Side-chain changes in a minibinder against a bacterial nucleotidyl transferase domain protein

We start with a helical minibinder of 93 residues, modelled against the helices, strands and loops of a bacterial polymerase nucleotidyl transferase domain-containing protein. Nothing here is measured: structures and binding outcomes alike are computational predictions.

Here is the target: MGISSIEDIAAYLKNNKRFFYERFGVTRMGIFGSFVREDQTSSSDIDMVVEMEKNRKNIHSFLEMKRLLEKELARKIDMGFEHSLKPIVREKIKGKIFYV

And here is the starting binder: MSEELKRKLGNLLIIIFMVMLLGSQEEAREYGRKHGISEEIINKALAIYDKNPPAFSLENMANAIKEDVGKPEVLALSNEELFDIMEEVRDQQ

In silico complex, binder last:
């Protein structure tokens, strides 16, 4: 699957939004970093923030979701929770997150 | 690698993941204590977390753990292998 732009990523996530909610409890997904700045390369990781229902968050679900996205999007996924971003990172991406 | 080393690596990453998931170092400490993780390992994990600044992610923390432990057999692990170890250790708790 050829993922080269934020539009490619957004299309996939939007088309599968219900699946991610039902399977993983995902309530929000955002993209930031090189794909939003439009300076990504063929080797760029996809930087993501997610929100999940509290009772659905665990190590296995997080890794399963990360691995599924990596398989489907054919790129490394650098995924984390928005609330757990250190202040330096949060300030750096402030207003630069593309929510799906 | 030894079972002791696997448990150390797994528990370090488990604690760091729990900081990420819970958003609280104190809650991550409580998780560690509840699951029999030593104070030494808990403190080491949180020190690694505090030392690694701008782009926090599980990939970066896995790299930081491997560098901190520094043994050749650990440095040779892929991050995916380290994540497998984390899951394995967590399942054995």
């Amino acid at each position: 699957m050829g993922i080269s732009s934020i539009e490619d990523i957004a299309a996939y996530l939007k088309n599968n939004k219900r699946f991610f909610y039902e399977r993983f409890g995902v309530t929000r997904m955002g993209i930031f970093g090189s794909f939003v700045r439009e300076d990504q390369t063929s080797s760029s990781d996809i930087d993501m923030v997610v929100e999940m229902e509290k009772n659905r968050k665990n190590i296995h679900s997080f890794l399963e979701m990360k691995r599924l996205l990596e398989k489907e999007l054919a790129r490394k996924i650098d995924m984390g929770f928005e609330h757990s971003l250190k202040p330096i990172v949060r300030e750096k991406i402030k207003g630069k997150i593309f929510y799906v | 690698m030894s079972e002791e080393l696997k448990r150390k690596l797994g528990n370090l990453l488990i604690i760091i993941f729990m900081v990420m998931l819970l958003g609280s170092q104190e809650e991550a400490r409580e998780y560690g204590r509840k699951h029999g993780i030593s104070e030494e390992i808990i403190n080491k994990a949180l020190a690694i977390y505090d030392k690694n600044p701008p782009a926090f992610s599980l990939e970066n923390m896995a790299n930081a753990i491997k560098e901190d432990v520094g043994k050749p057999e650990v440095l040779a692990l892929s991050n995916e292998e380290l994540f497998d170890i984390m899951e394995e250790v967590r399942d054995q708790q």

The binder's first helix lays Ile14, Phe17 and Leu21 over a largely nonpolar patch around the target's Ile59, Phe62 and Phe81. Its sixth helix runs along the target's Ile59, His60, Leu63 and Arg67. The fourth helix meets the target's Phe62, Lys66 and Lys76, and the third reaches the target's Lys86. Each trial makes one change to the best binder so far, which we call the reference.

In the first trial we change Glu59 to Asp, in the fourth helix. With this in place, the binder is predicted to outperform the starting design, and it becomes the reference. The shorter acid keeps the salt bridges to the target's Lys66 and Lys76, although it stops resting against Lys66 and now lies near the target's acidic Asp78 as well as Glu70. Around it, binder Leu58 gains a backbone hydrogen bond with target Met79, binder Ser57 settles against that methionine, and binder Phe56 meets target Val89. The benefit may come from this closer fit of the neighbours.

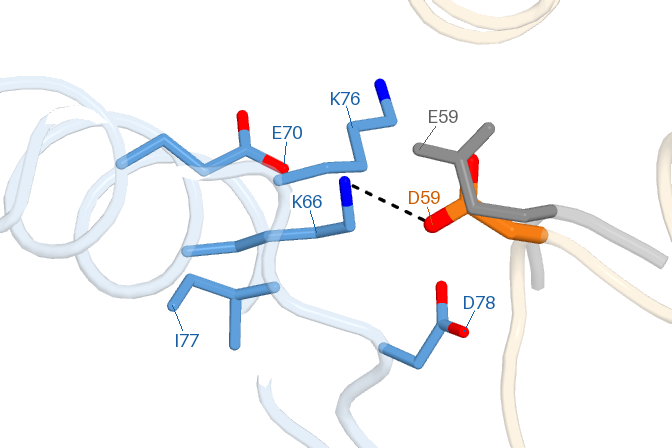
Glu59 to Asp, with the old side chain in gray, the new one in orange, and target residues including Lys66, Glu70, Lys76 and Asp78 in blue. Each close-up shows one of several predicted models, with close polar atoms joined by dashes; the discussion ignores those that don't recur across predictions.

Next door, changing Leu58 to Tyr is predicted to weaken binding, so leucine stays. Either side chain lies against the target's Phe62, but with tyrosine the backbone hydrogen bond to target Met79 is gone, and binder Ser57 loses its packing against target Asp78 and Met79. The larger ring probably holds this stretch of binder away from the target's strand.

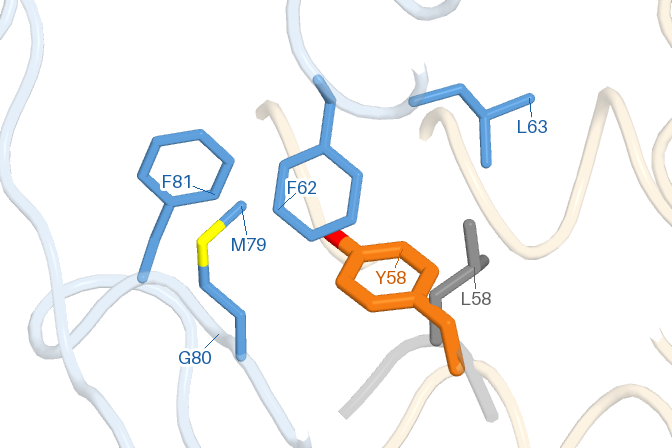
Leu58 to Tyr, with the target's Phe62, Leu63, Met79 and Phe81.

In the third helix, we change Tyr49 to Glu. This variant's affinity is estimated to be close to that of the reference, and we keep tyrosine. The tyrosine leans on the target's Lys86 and makes a backbone hydrogen bond to it, whereas glutamate forms a salt bridge with that lysine. These look like comparable ways of holding the same residue.

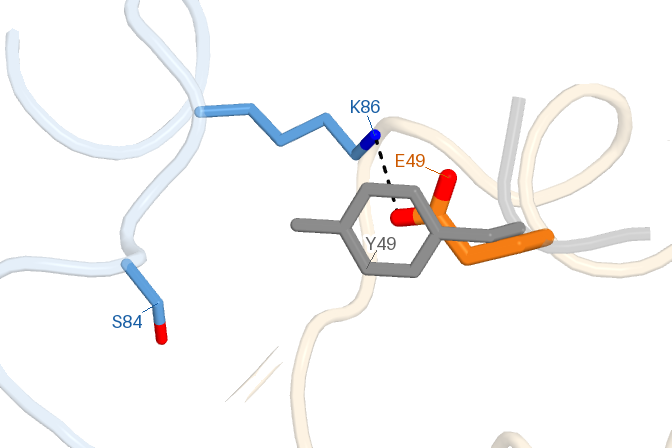
Tyr49 to Glu, beside the target's Ser84 and Lys86.

One position along, we change Asp50 to Gln. With glutamine in place, the binder is expected to match the reference, which stands. Both side chains only graze the target's Lys86. Some contacts with the target's Met79 and Val89 drop away elsewhere, without an evident cost.

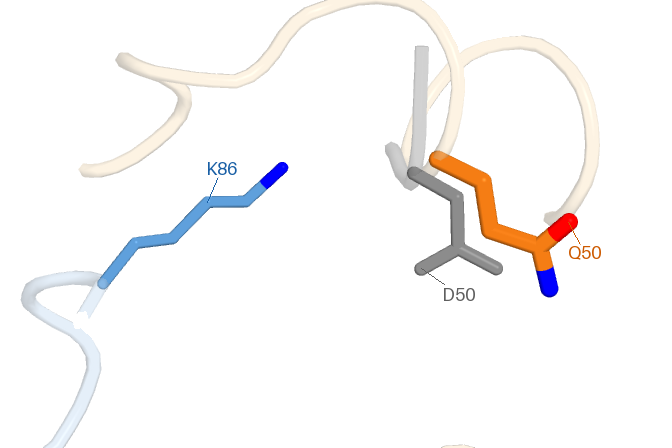
Asp50 to Gln, with the target's Lys86.

Changing the same Asp50 to Glu has no clear effect on predicted binding, and aspartate stays. The longer acid still hardly reaches the target's Lys86, which suggests that this position is too peripheral to matter much.

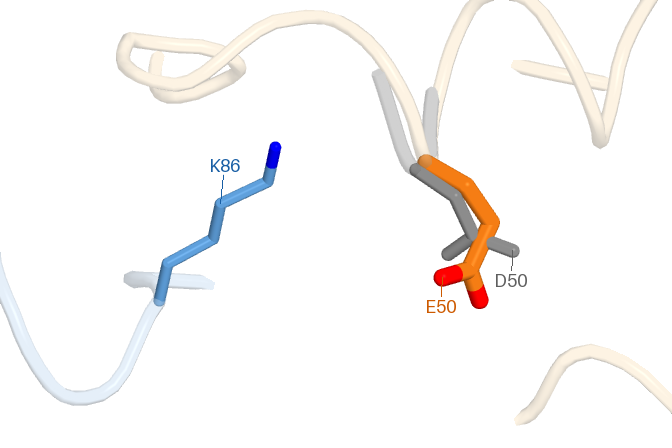
Asp50 to Glu, with the target's Lys86.

Over in the sixth helix, we change Phe83 to Ser. The estimated affinity is lower than that of the reference. Serine still touches the target's Leu63, but has far less surface to offer than the ring, and binder Glu80 loses its salt bridges to the target's Lys66 and Arg67. Either loss could contribute, and we keep phenylalanine.

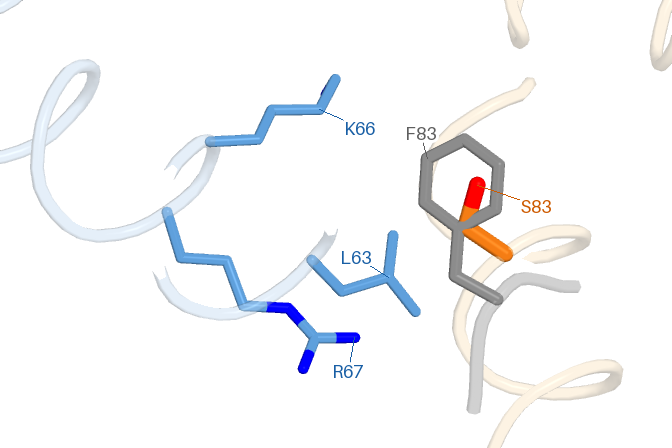
Phe83 to Ser, with the target's Leu63, Lys66 and Arg67.

Back in the fourth helix, we change Leu58 to Lys. With lysine in place, the binder is predicted to underperform the reference by a wide margin. Leucine sits against the target's Phe62 and pairs its backbone with target Met79. The variant cannot be placed reliably on the target, so we have no new contacts to read. A reasonable guess is that a charged group is costly to bury in this nonpolar spot.

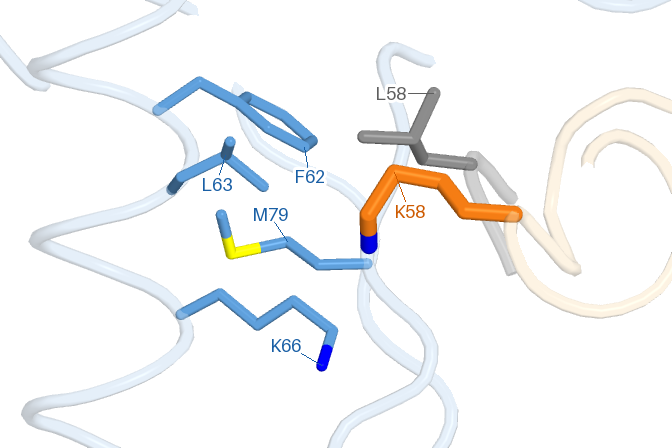
Leu58 to Lys, with the target's Phe62, Leu63, Lys66 and Met79.

Changing Phe83 to Ile weakens computed binding, and the reference holds. Isoleucine keeps contact with the target's Leu63, but the first helix's contacts rearrange: binder Ile14 leaves target Ile59 as binder Met18 and Leu21 arrive there, and some packing against target Lys57 and Asn58 is lost. Being nonpolar is apparently not enough here, and the short, branched shape may fit less well.

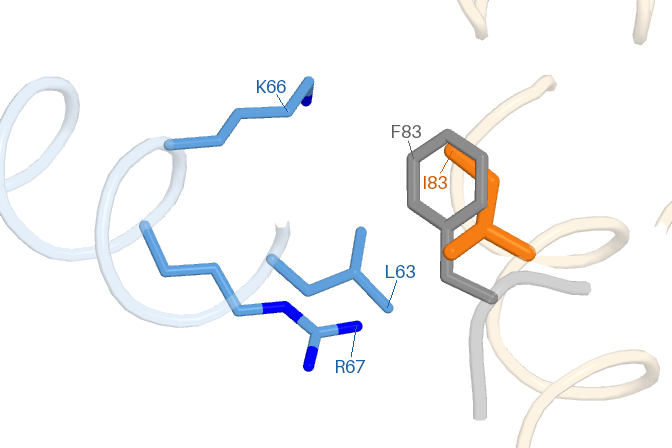
Phe83 to Ile, with the target's Leu63, Lys66 and Arg67.

A turn further along the sixth helix, we change Glu87 to Trp. This variant's affinity is estimated to fall below the reference's. Glutamate hydrogen bonds to the target's His60 and forms a salt bridge with its Arg67. Tryptophan preserves the packing against target His60 and Leu63 but makes neither polar link, and binder Asp91 also loses its bond to that histidine. Bulk seems a poor substitute, so glutamate stays.

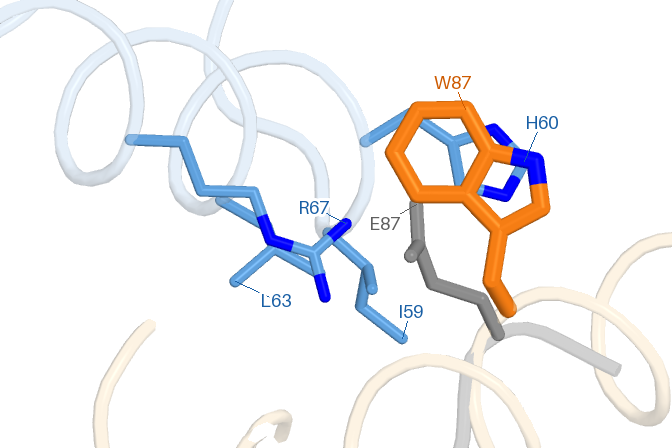
Glu87 to Trp, with the target's His60, Leu63 and Arg67.

In the first helix, we change Leu21 to His. With histidine in place, the modelled binder matches the reference, and we retain leucine. The backbone hydrogen bonds to the target's Lys57 and His83 survive, as does packing against its Lys57 and Phe81, though contact with its Asn58 goes. Histidine appears able to do most of the same job.

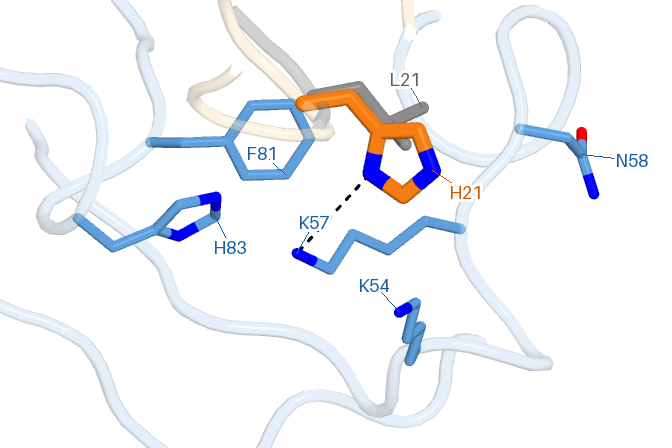
Leu21 to His, with the target's Lys57, Asn58, Phe81 and His83.

Changing Met86 to Phe, in the sixth helix, is predicted to weaken binding, and we set it aside. Methionine spans the target's Ile59 and Leu63, while phenylalanine reaches only the isoleucine. Other contacts shift too, with binder Leu13 replacing Ile14 against target Ile59. A rigid ring may be unable to follow the surface as the flexible chain does.

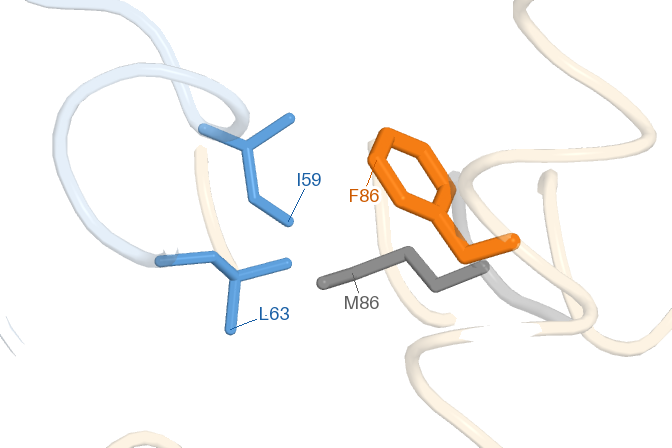
Met86 to Phe, with the target's Ile59 and Leu63.

Now we change Phe17 to Tyr, in the first helix. The estimated affinity is lower than the reference's, so phenylalanine remains. Tyrosine keeps the contacts with the target's Asn58, Ile59 and Phe62, touches its Phe81, and adds a hydrogen bond to the backbone of that asparagine. Elsewhere, though, binder Leu58 loses its backbone bond to target Met79, and binder Leu21 and Phe56 lose some packing. Making room for the hydroxyl may cost more than its hydrogen bond returns.

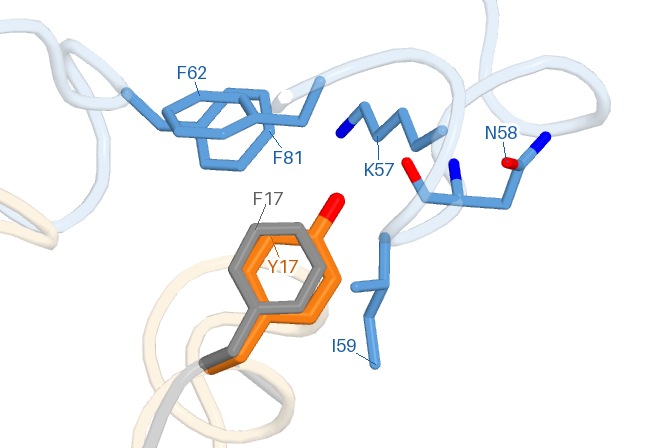
Phe17 to Tyr, with the target's Asn58, Ile59, Phe62 and Phe81.

Near the end of the sixth helix, we change Arg90 to Tyr. With tyrosine in place, the binder is predicted to outperform the reference, and we carry the change forward alongside Asp59. Arginine rests on the target's Ile59 alone, whereas tyrosine covers the neighbouring His60 too. A broad aromatic face plausibly suits this pairing of a nonpolar side chain and a ring.

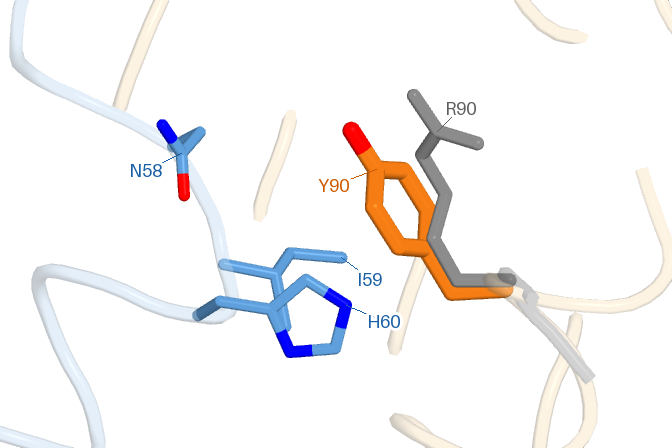
Arg90 to Tyr, with the target's Asn58, Ile59 and His60.

Changing that new Tyr90 to His weakens predicted binding, so tyrosine stays. The smaller ring holds on to the target's Ile59 but no longer meets its His60. Arginine lacks that contact as well, which supports the idea that covering both residues is what counts.

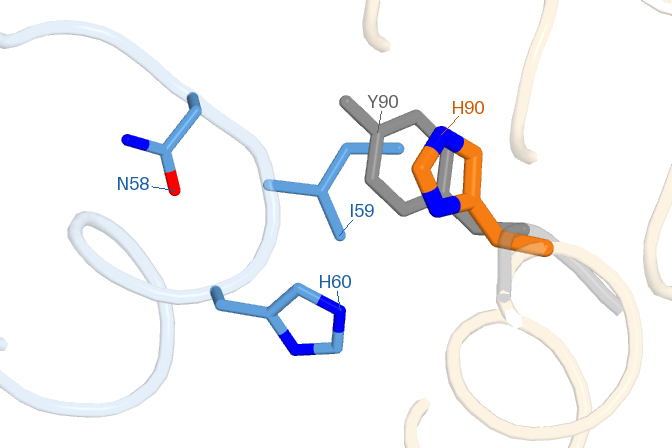
Tyr90 to His, with the target's Asn58, Ile59 and His60.

Next we change Glu87 to Asp. This variant's affinity is estimated to be lower than that of the reference, and we keep glutamate. Aspartate still hydrogen bonds to the target's His60, but gives up the salt bridge to target Arg67 and the packing against target His60 and Leu63. Taken with the tryptophan trial, this suggests that the position needs both charge and reach.

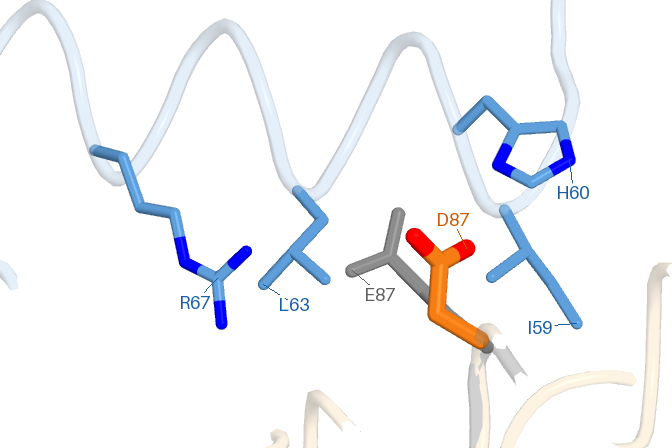
Glu87 to Asp, with the target's His60, Leu63 and Arg67.

In the fourth helix, we change Met61 to Tyr. With this in place, the binder is predicted to outperform the reference by a large margin, and it becomes the new reference. Methionine has no lasting contact with the target, while tyrosine reaches across to hydrogen bond with the target's Lys86. That added anchor on the target's loop is the likely source of the gain, although it may not explain the whole size of it.

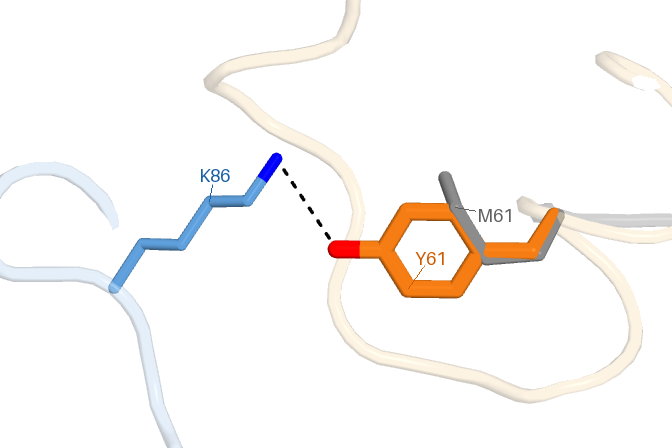
Met61 to Tyr, with the target's Lys86.

Changing Met86 to Val is expected to weaken binding, and methionine stays. Valine touches the target's Ile59 but misses its Leu63, and contacts along the binder's first helix shift. Phenylalanine misses the same leucine, so a long, flexible chain that bridges both residues seems to be the better fit.

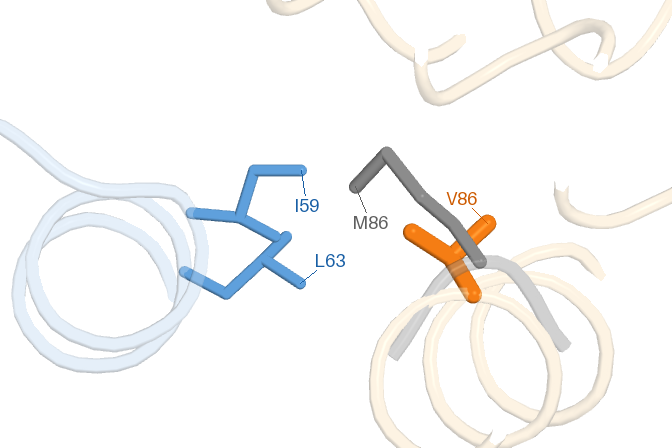
Met86 to Val, with the target's Ile59 and Leu63.

At the tip of the sixth helix, we change Asp91 to His. The estimated affinity is close to that of the reference, which we keep. Aspartate hydrogen bonds to the target's His60, and histidine makes no persistent contact at all. That bond apparently adds little, perhaps because water competes for it at the edge of the interface.

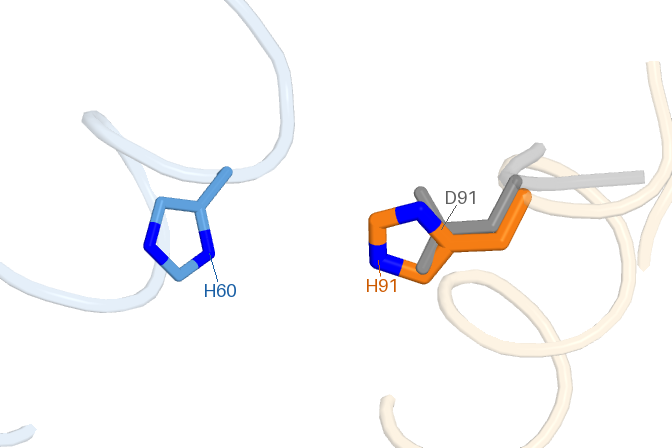
Asp91 to His, with the target's His60.

Earlier in the same helix, we change Phe83 to Glu. With glutamate in place, the binder is predicted to match the reference, so the change is not carried forward. Glutamate still lies against the target's Leu63 and adds a salt bridge to its Lys66, while binder Glu80 loses its bridge to target Arg67. The new charge pair may make up for the missing ring, a compensation that neither serine nor isoleucine can offer.

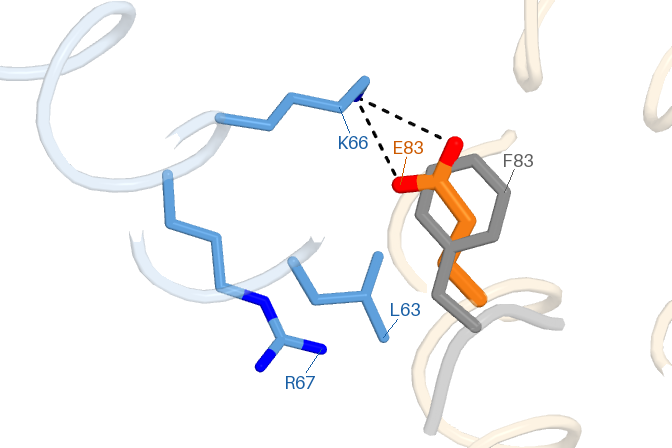
Phe83 to Glu, with the target's Leu63, Lys66 and Arg67.

The best design of the series carries Glu59 to Asp, Met61 to Tyr and Arg90 to Tyr. Its interface is modelled with confidence, and its predicted binding is far better than that of the start.

Here is its sequence: MSEELKRKLGNLLIIIFMVMLLGSQEEAREYGRKHGISEEIINKALAIYDKNPPAFSLDNYANAIKEDVGKPEVLALSNEELFDIMEEVYDQQ

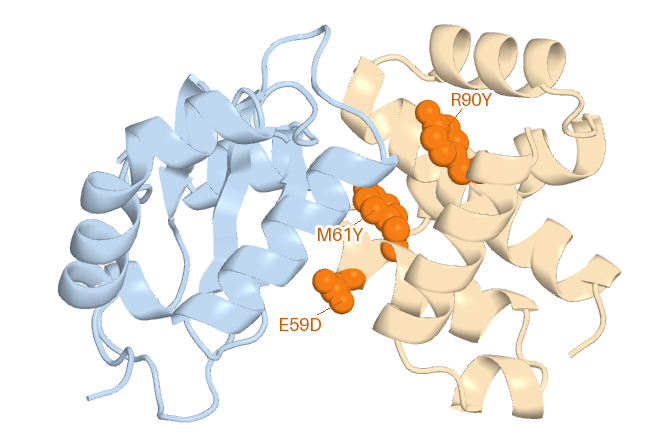
The whole final complex, with the target in pale blue, the binder in pale orange, and the binder's Asp59, Tyr61 and Tyr90 as orange spheres.

So what does this target want? The predictions favor closely fitted side chains over its Ile59, Phe62, Leu63 and Phe81. On the binder, that means phenylalanine at 17, a flexible methionine at 86, and leucine at 58, where the backbone can pair with target Met79. They also favor a tyrosine at 90 that covers the target's Ile59 and His60 together.

Around that core, they favor a tyrosine at binder position 61 reaching target Lys86, a short acid at 59 beside target Lys66, and a longer acid at 87 linking target His60 and Arg67. Binder position 83 accepts phenylalanine or a salt-bridging glutamate, while 21, 49, 50 and 91 tolerate the changes tried.

What the predictions disfavor most is lysine at binder position 58. They also argue against tyrosine at 17 or 58, serine or isoleucine at 83, and replacements at 86, 87 or 90 that let go of one of their partners on the target.